Target, a CENP-V/GFA domain-containing protein from leotiomyceta (possibly a single domain of it): MSSGSCWCGNIKYEFDGDSKHVILCHCLTCQKISGATNTANIPVARDKLTVTSGSPKSHTEKHEDGFNLTKFFCGDCGTTLYKQADADMFATVSLVQAGTLDGPAKDKISQPSAELNVKVRQPWLAEVGAAAQKQGFV

Starting nanobody (VHH, 118 residues): QWQLVESGGGLVQAGGSLRLSCTASGFTFSDYVNGWYRQTAGNEREWVAFIYKRGSTKYADSVKGRFTISRDNAKNTVYLQMNSLKPEDTAVYYCATLNILEDYRLSWGQGTPVTVSS

A model of the two together, with the target as the first chain:
Amino acid sequence: MSSGSCWCGNIKYEFDGDSKHVILCHCLTCQKISGATNTANIPVARDKLTVTSGSPKSHTEKHEDGFNLTKFFCGDCGTTLYKQADADMFATVSLVQAGTLDGPAKDKISQPSAELNVKVRQPWLAEVGAAAQKQGFV
Amino acid sequence: QWQLVESGGGLVQAGGSLRLSCTASGFTFSDYVNGWYRQTAGNEREWVAFIYKRGSTKYADSVKGRFTISRDNAKNTVYLQMNSLKPEDTAVYYCATLNILEDYRLSWGQGTPVTVSS
């Protein structure tokens, strides 16, 4: 059982088991959502992710690649907890934001297995280890 | 254990057609993103077509309008129908499956060679 929360602690979530891997996404939308160079995403089957405390707000906008992306965030502190996309390849998962994990789950975050949208990676960032390098999402 | 087996490659005249098949064992294709890549001598593998979990498709520009990817869930099989073949389509064609939940890595078949003669 892995758990996480927003910065103020009002929203809490859980999912079964440990994170399997982390995916870095460098796309322009993820740069805006994070206010950083990328997002670190843990894919979780949507039926395995449960909000256990509080109620996240959501915001949906069209991604630069044409699909809709929804971020789920705390209305009080602004922390984005997870994202969901209606692109077919992601339609069955939630993309949990790795930095929101708590306790033992936070200590188990692995090196990324893949980096996506590396065509727009900030030029001062190096490739991460053996992570698969994807120009887009595939 | 997971296996991907390609078939249907061979020699064909320019303008002709071939249908490639890829059968999975040990897992269900419709739970994953599936596709075809190809590789010419001395080059990296390039993607050709993908079919996604709910059946949407994408194609490389070089094959749009000529190639069609499809999936038969009852047979656990993905197909690549290649029409209007050109000599530049000559390559070894690989079936591939992407595992988003586990490692975001491609699993490959052994490949099936296709030669298009002028």

The target site combined hydrophobic strand residues, including Ile23, Pro43, Ala45, Val93 and Leu116, with loops bearing His21, Asp88 to Thr92, Ser113, Phe137 and Val138. Numbering is sequential along each chain and follows no antibody scheme. All structures and binding effects were predicted computationally, and none was measured. Each step mutated the best design so far, called the reference, beginning with a nanobody that could not be placed reliably on the target.

## Step 1: I100F

The predicted effect of I100F, in CDR3, was negative. Neither the isoleucine nor the bulkier phenylalanine gave a dependable binding geometry, so contacts could not explain the result. The starting design remained the reference.

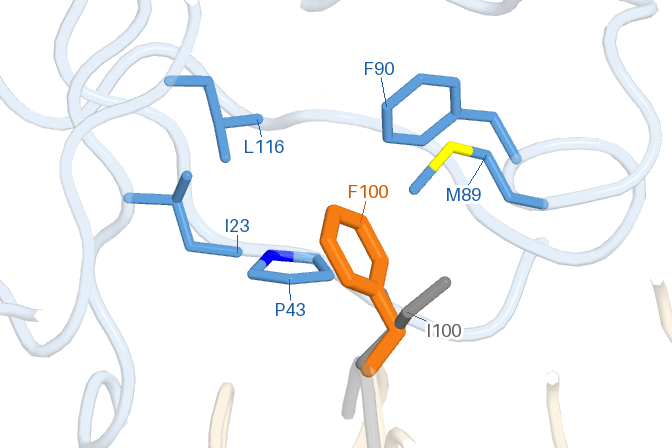
Close-up of I100F, with the old side chain gray, the new one orange, and target residues Ile23, Pro43, Met89, Phe90 and Leu116 blue. In every panel, a dashed line is a polar contact in that particular model; the description keeps to bonds found in a majority of the models.

## Step 2: L101E

L101E, also in CDR3, was expected to hurt and was dropped. It exchanged a hydrophobic side chain for a charged one, but the nanobody's placement stayed uncertain, leaving the cause unresolved.

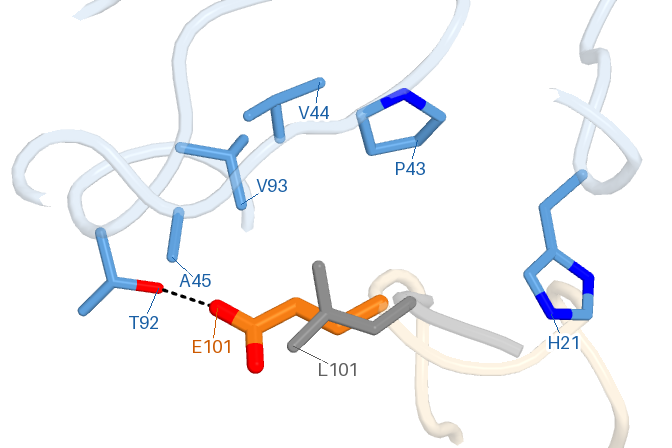
L101E with target residues His21, Pro43, Ala45, Thr92 and Val93.

## Step 3: K53P

The CDR2 mutation K53P was predicted to stabilize the complex and was kept. The nanobody now adopted a defined orientation, with Pro53 against target Asp88. Proline restricts the backbone and may have held CDR2 in a shape suited to this target loop.

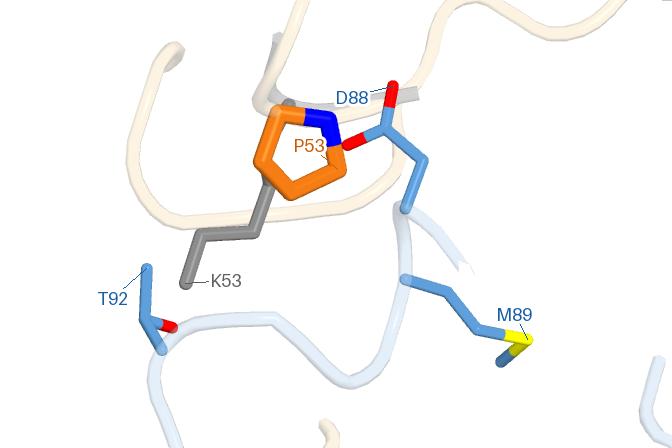
K53P with target residues Asp88, Met89 and Thr92.

## Step 4: L106W

With L106W in CDR3, the nanobody was more likely to bind, by the model, and became the reference. Leu106 had made no persistent contact, whereas Trp106 grazed target Lys134 and Val138. The larger ring may have extended the interface, although such light contact was only a partial explanation.

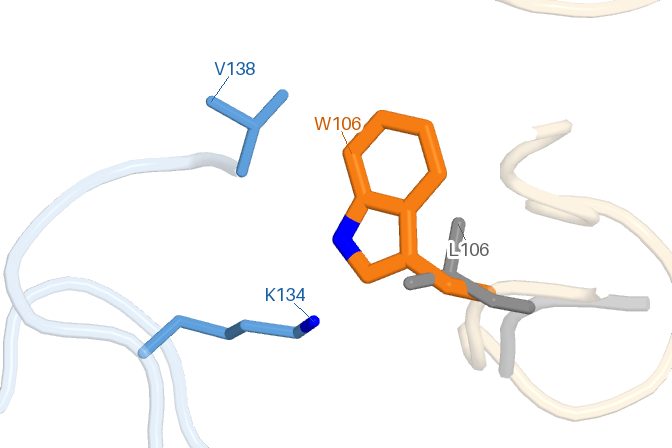
L106W with target residues Lys134 and Val138.

## Step 5: I100V and Y104F

Together, the CDR3 mutations I100V and Y104F had a positive predicted effect, and both were carried forward. Ile100 had rested on target Met89 and formed a backbone hydrogen bond to His21; Val100 only brushed Pro43, Met89 and Val93.

Phe104 retained the tyrosine's packing against target Ile23, Phe90 and Leu116 and added Pro43 and Met89. It lost Ala114 and Phe137, including a hydrogen bond to the latter's backbone, and traded packing against Lys134 for a backbone hydrogen bond. Nearby, binder Leu101 shifted from target Pro43 to Ala45, and binder Asp103 met target His21. A less polar ring may have suited this hydrophobic patch, but neither mutation could be credited alone.

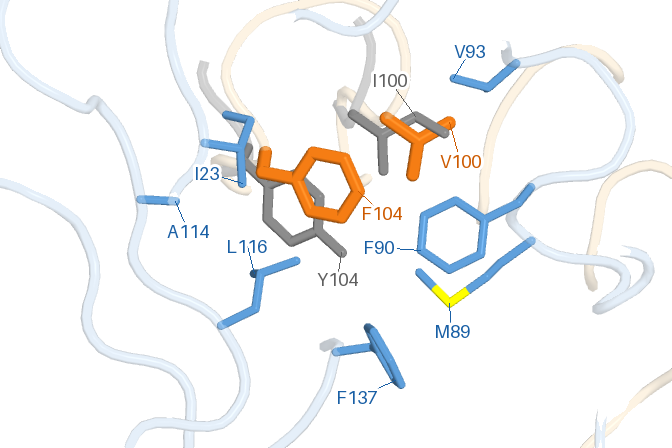
I100V and Y104F with target residues Ile23, Met89, Phe90, Val93, Leu116 and Phe137.

## Step 6: R54Y

R54Y, in CDR2, was predicted to destabilize the complex strongly and was rejected. Tyr54 preserved the backbone hydrogen bond to target Asp88 and the packing against Asp88 and Ala91. However, arginine's salt bridge with Asp88 and its hydrogen bond to the Asp86 backbone disappeared, suggesting that this acidic loop preferred a positively charged partner.

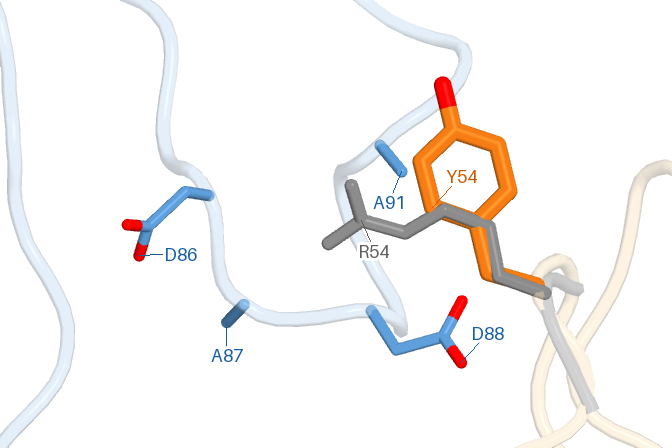
R54Y with target residues Asp86, Ala87, Asp88 and Ala91.

## Step 7: Y52R

By the model, Y52R in CDR2 made the nanobody far less likely to bind, and the reference stood. Tyr52 had lain against target Asp88 and Met89, whereas the arginine variant had no reliable placement. Even beside an aspartate, positive charge apparently could not replace the ring's packing surface.

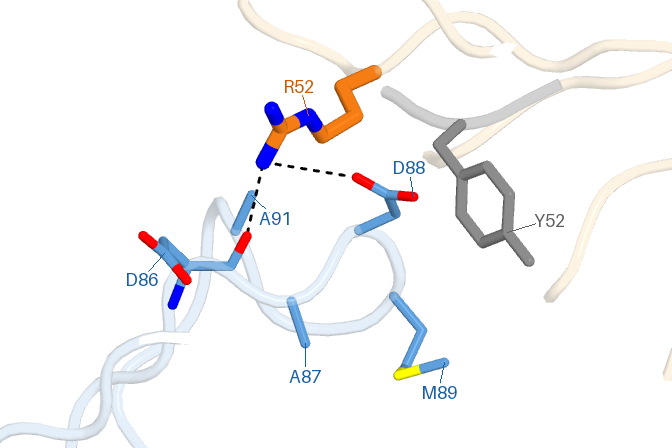
Y52R with target residues Asp86, Ala87, Asp88, Met89 and Ala91.

## Step 8: D31E

The predicted effect of D31E, in CDR1, was essentially neutral, so Asp31 stayed. Both residues only skimmed target Thr92, consistent with a peripheral side chain whose extra length mattered little.

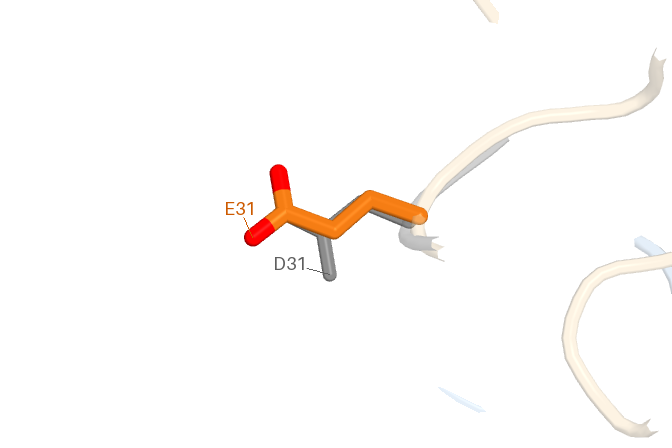
D31E, with no target residue near enough to be drawn.

## Step 9: Y52N and L101V

Combining Y52N in CDR2 with L101V in CDR3 was expected to hurt severely, and neither was kept. In the reference, Tyr52 had covered target Asp88 and Met89, while Leu101 had reached Ala45 and Val93. With both side chains shortened, the complex lost its defined geometry. Removal of the ring was a plausible cause, given Y52R, but the contribution of L101V was not isolated.

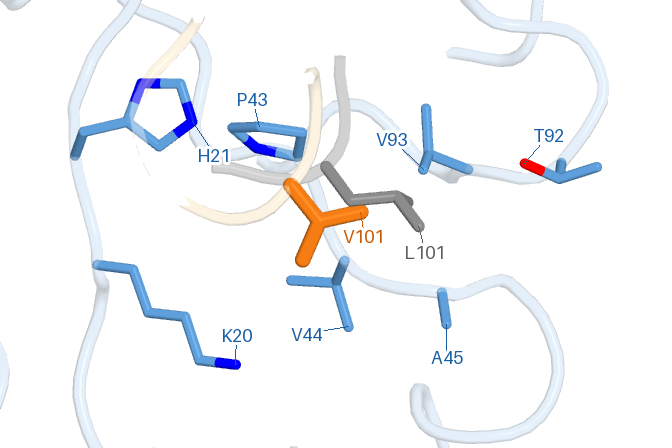
L101V with target residues His21, Pro43, Ala45, Thr92 and Val93.

## Step 10: D103N

D103N, in CDR3, had a strongly negative predicted effect and was discarded. Asn103 kept the backbone hydrogen bond to target Ser113 but no longer leaned on His21. Binder Leu101 lost target Ala45, and binder Phe104 lost Pro43 and its backbone hydrogen bond to Lys134. New packing of Val100 against target Phe90 and of Phe104 against Lys134 did not compensate. Because aspartate and asparagine are similar in size, the charge may have helped position CDR3.

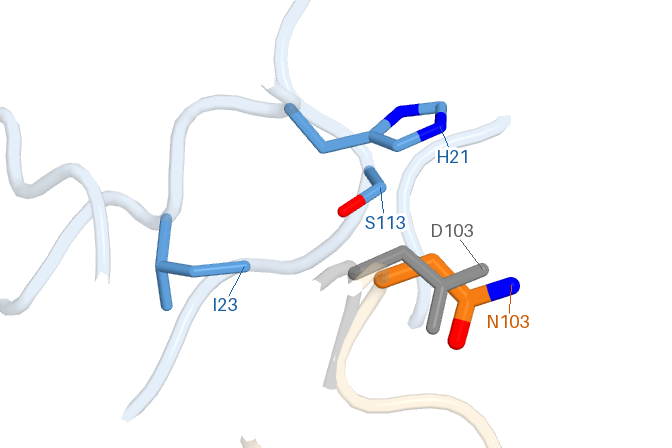
D103N with target residues His21, Ile23 and Ser113.

## Step 11: L98Q

The CDR3 mutation L98Q was predicted to destabilize the complex greatly, leaving the reference unchanged. Glutamine still touched target Val138, as leucine had. However, binder Leu101 came away from target Ala45 and Val93, and binder Phe104 from Met89. The hydrophobic Leu98 may therefore have supported the rest of the loop in a way that a polar amide could not.

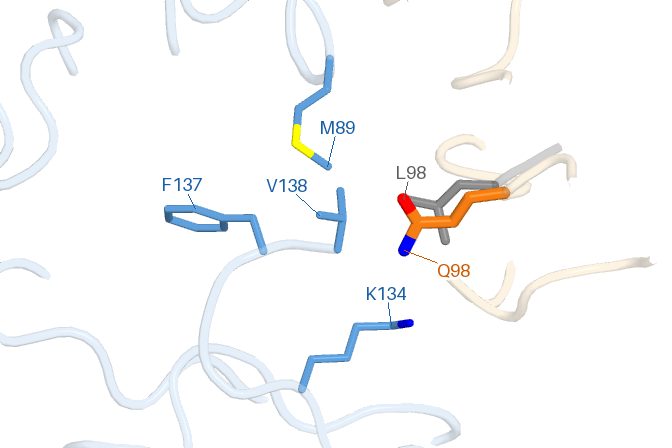
L98Q with target residues Met89, Lys134, Phe137 and Val138.

## Step 12: P53I

P53I, in CDR2, was expected to hurt, and proline was retained. Ile53 maintained contact with target Met89 but replaced the packing against Asp88 with a backbone hydrogen bond. Proline had now outperformed both lysine and isoleucine, which pointed to its ring shape or rigidity more than to hydrophobicity alone.

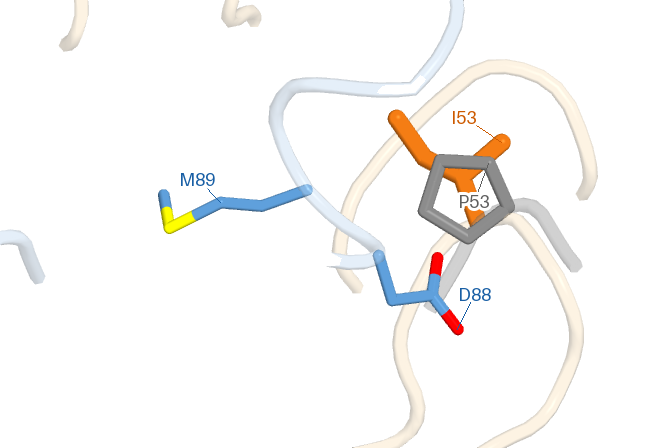
P53I with target residues Asp88 and Met89.

## Step 13: W106E

The nanobody carrying W106E in CDR3 was less likely to bind, by the model, and was set aside. Glu106 formed a salt bridge with target Lys134 in place of tryptophan's light contacts with Lys134 and Val138. Meanwhile, binder Pro53 lost target Met89, and binder Leu101 lost Ala45 and Val93. As leucine had also fared worse here, the large ring may have helped seat the nanobody.

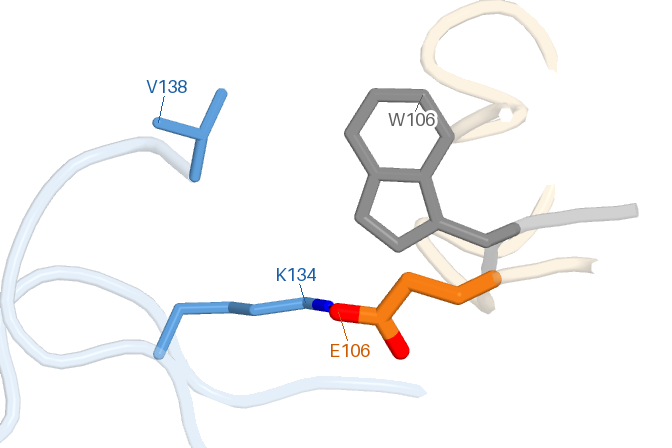
W106E with target residues Lys134 and Val138.

## Step 14: R54G

For R54G, in CDR2, the predicted effect was negative, and arginine stayed. Glycine kept only the backbone hydrogen bond to target Asp88, giving up the salt bridge, the bond to Asp86 and the packing against Asp88 and Ala91. Binder Leu101 and Phe104 also lost target Ala45 and Pro43, respectively. This again suggested a role for arginine's charge, although the contacts did not explain why glycine cost less than tyrosine.

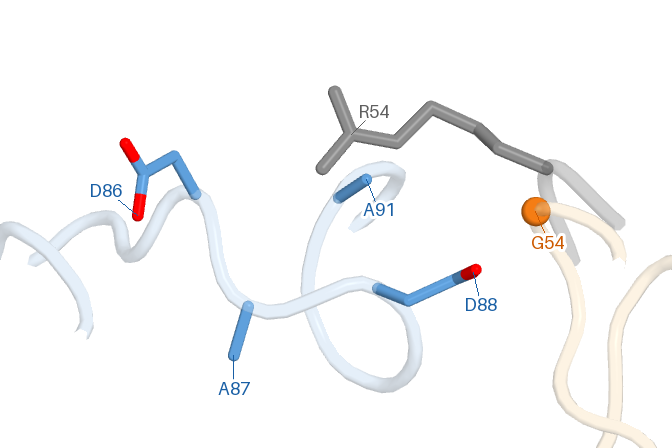
R54G with target residues Asp86, Ala87, Asp88 and Ala91.

## Step 15: F104W

F104W, in CDR3, was expected to help and was adopted. Trp104 preserved the packing against target Ile23, Pro43, Phe90 and Leu116, lost Met89, and lay against Lys134 instead of forming a backbone hydrogen bond to it. It also restored the hydrogen bond to the Phe137 backbone seen with tyrosine. Binder Asp31 gained a backbone hydrogen bond to target Thr92, which Leu101 now also touched, while Pro53 lost Met89. The indole probably suited this patch by combining a broad hydrophobic face with a hydrogen-bond donor.

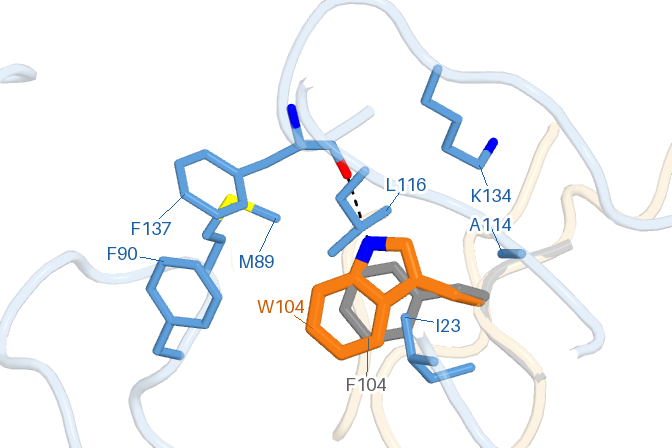
F104W with target residues Ile23, Met89, Phe90, Leu116, Lys134 and Phe137.

## Final design

The best design carried K53P, I100V, Y104W and L106W relative to the start. By the model, it was far more likely to bind than the starting nanobody, and its interface was predicted with confidence.

Final sequence: QWQLVESGGGLVQAGGSLRLSCTASGFTFSDYVNGWYRQTAGNEREWVAFIYPRGSTKYADSVKGRFTISRDNAKNTVYLQMNSLKPEDTAVYYCATLNVLEDWRWSWGQGTPVTVSS

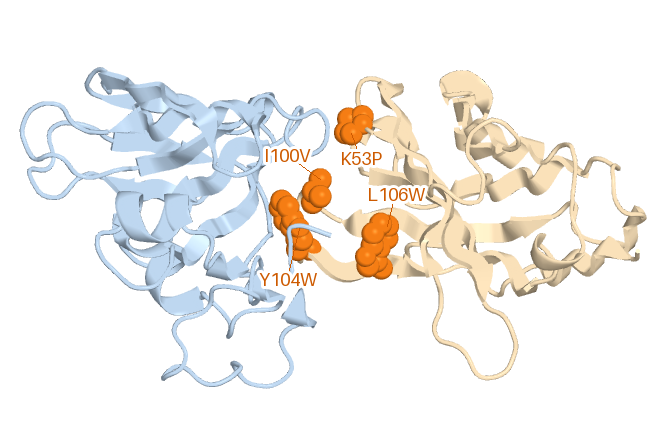
The final complex, with the target pale blue, the binder pale orange and the side chains that differ from the start as orange spheres.

## What the predictions favored

In CDR3, the predictions favored an aromatic residue at 104, with tryptophan the best tried, against target Ile23, Pro43, Phe90 and Leu116. Around it, they preferred leucine at 98 and tryptophan at 106, both by target Val138, and aspartate at 103, by His21. Binder Leu101 covered target Ala45, Thr92 and Val93, although the evidence for its role was less direct.

In CDR2, they favored an aromatic Tyr52, a rigid Pro53 and a basic Arg54 along the target loop around Asp88, which also formed hydrogen bonds with binder Gly55 and Ser56. The Arg54 salt bridge was absent from the final model, so the preference for arginine was firmer than its explanation.

The predictions disfavored removing the ring at 52, replacing Pro53 or Arg54, neutralizing Asp103, or introducing glutamine at 98 or glutamate at 101 or 106. Phenylalanine at 100 also fared poorly in the starting design. A new salt bridge or hydrogen bond brought no predicted benefit at 106 or 53, where it came at the expense of existing packing.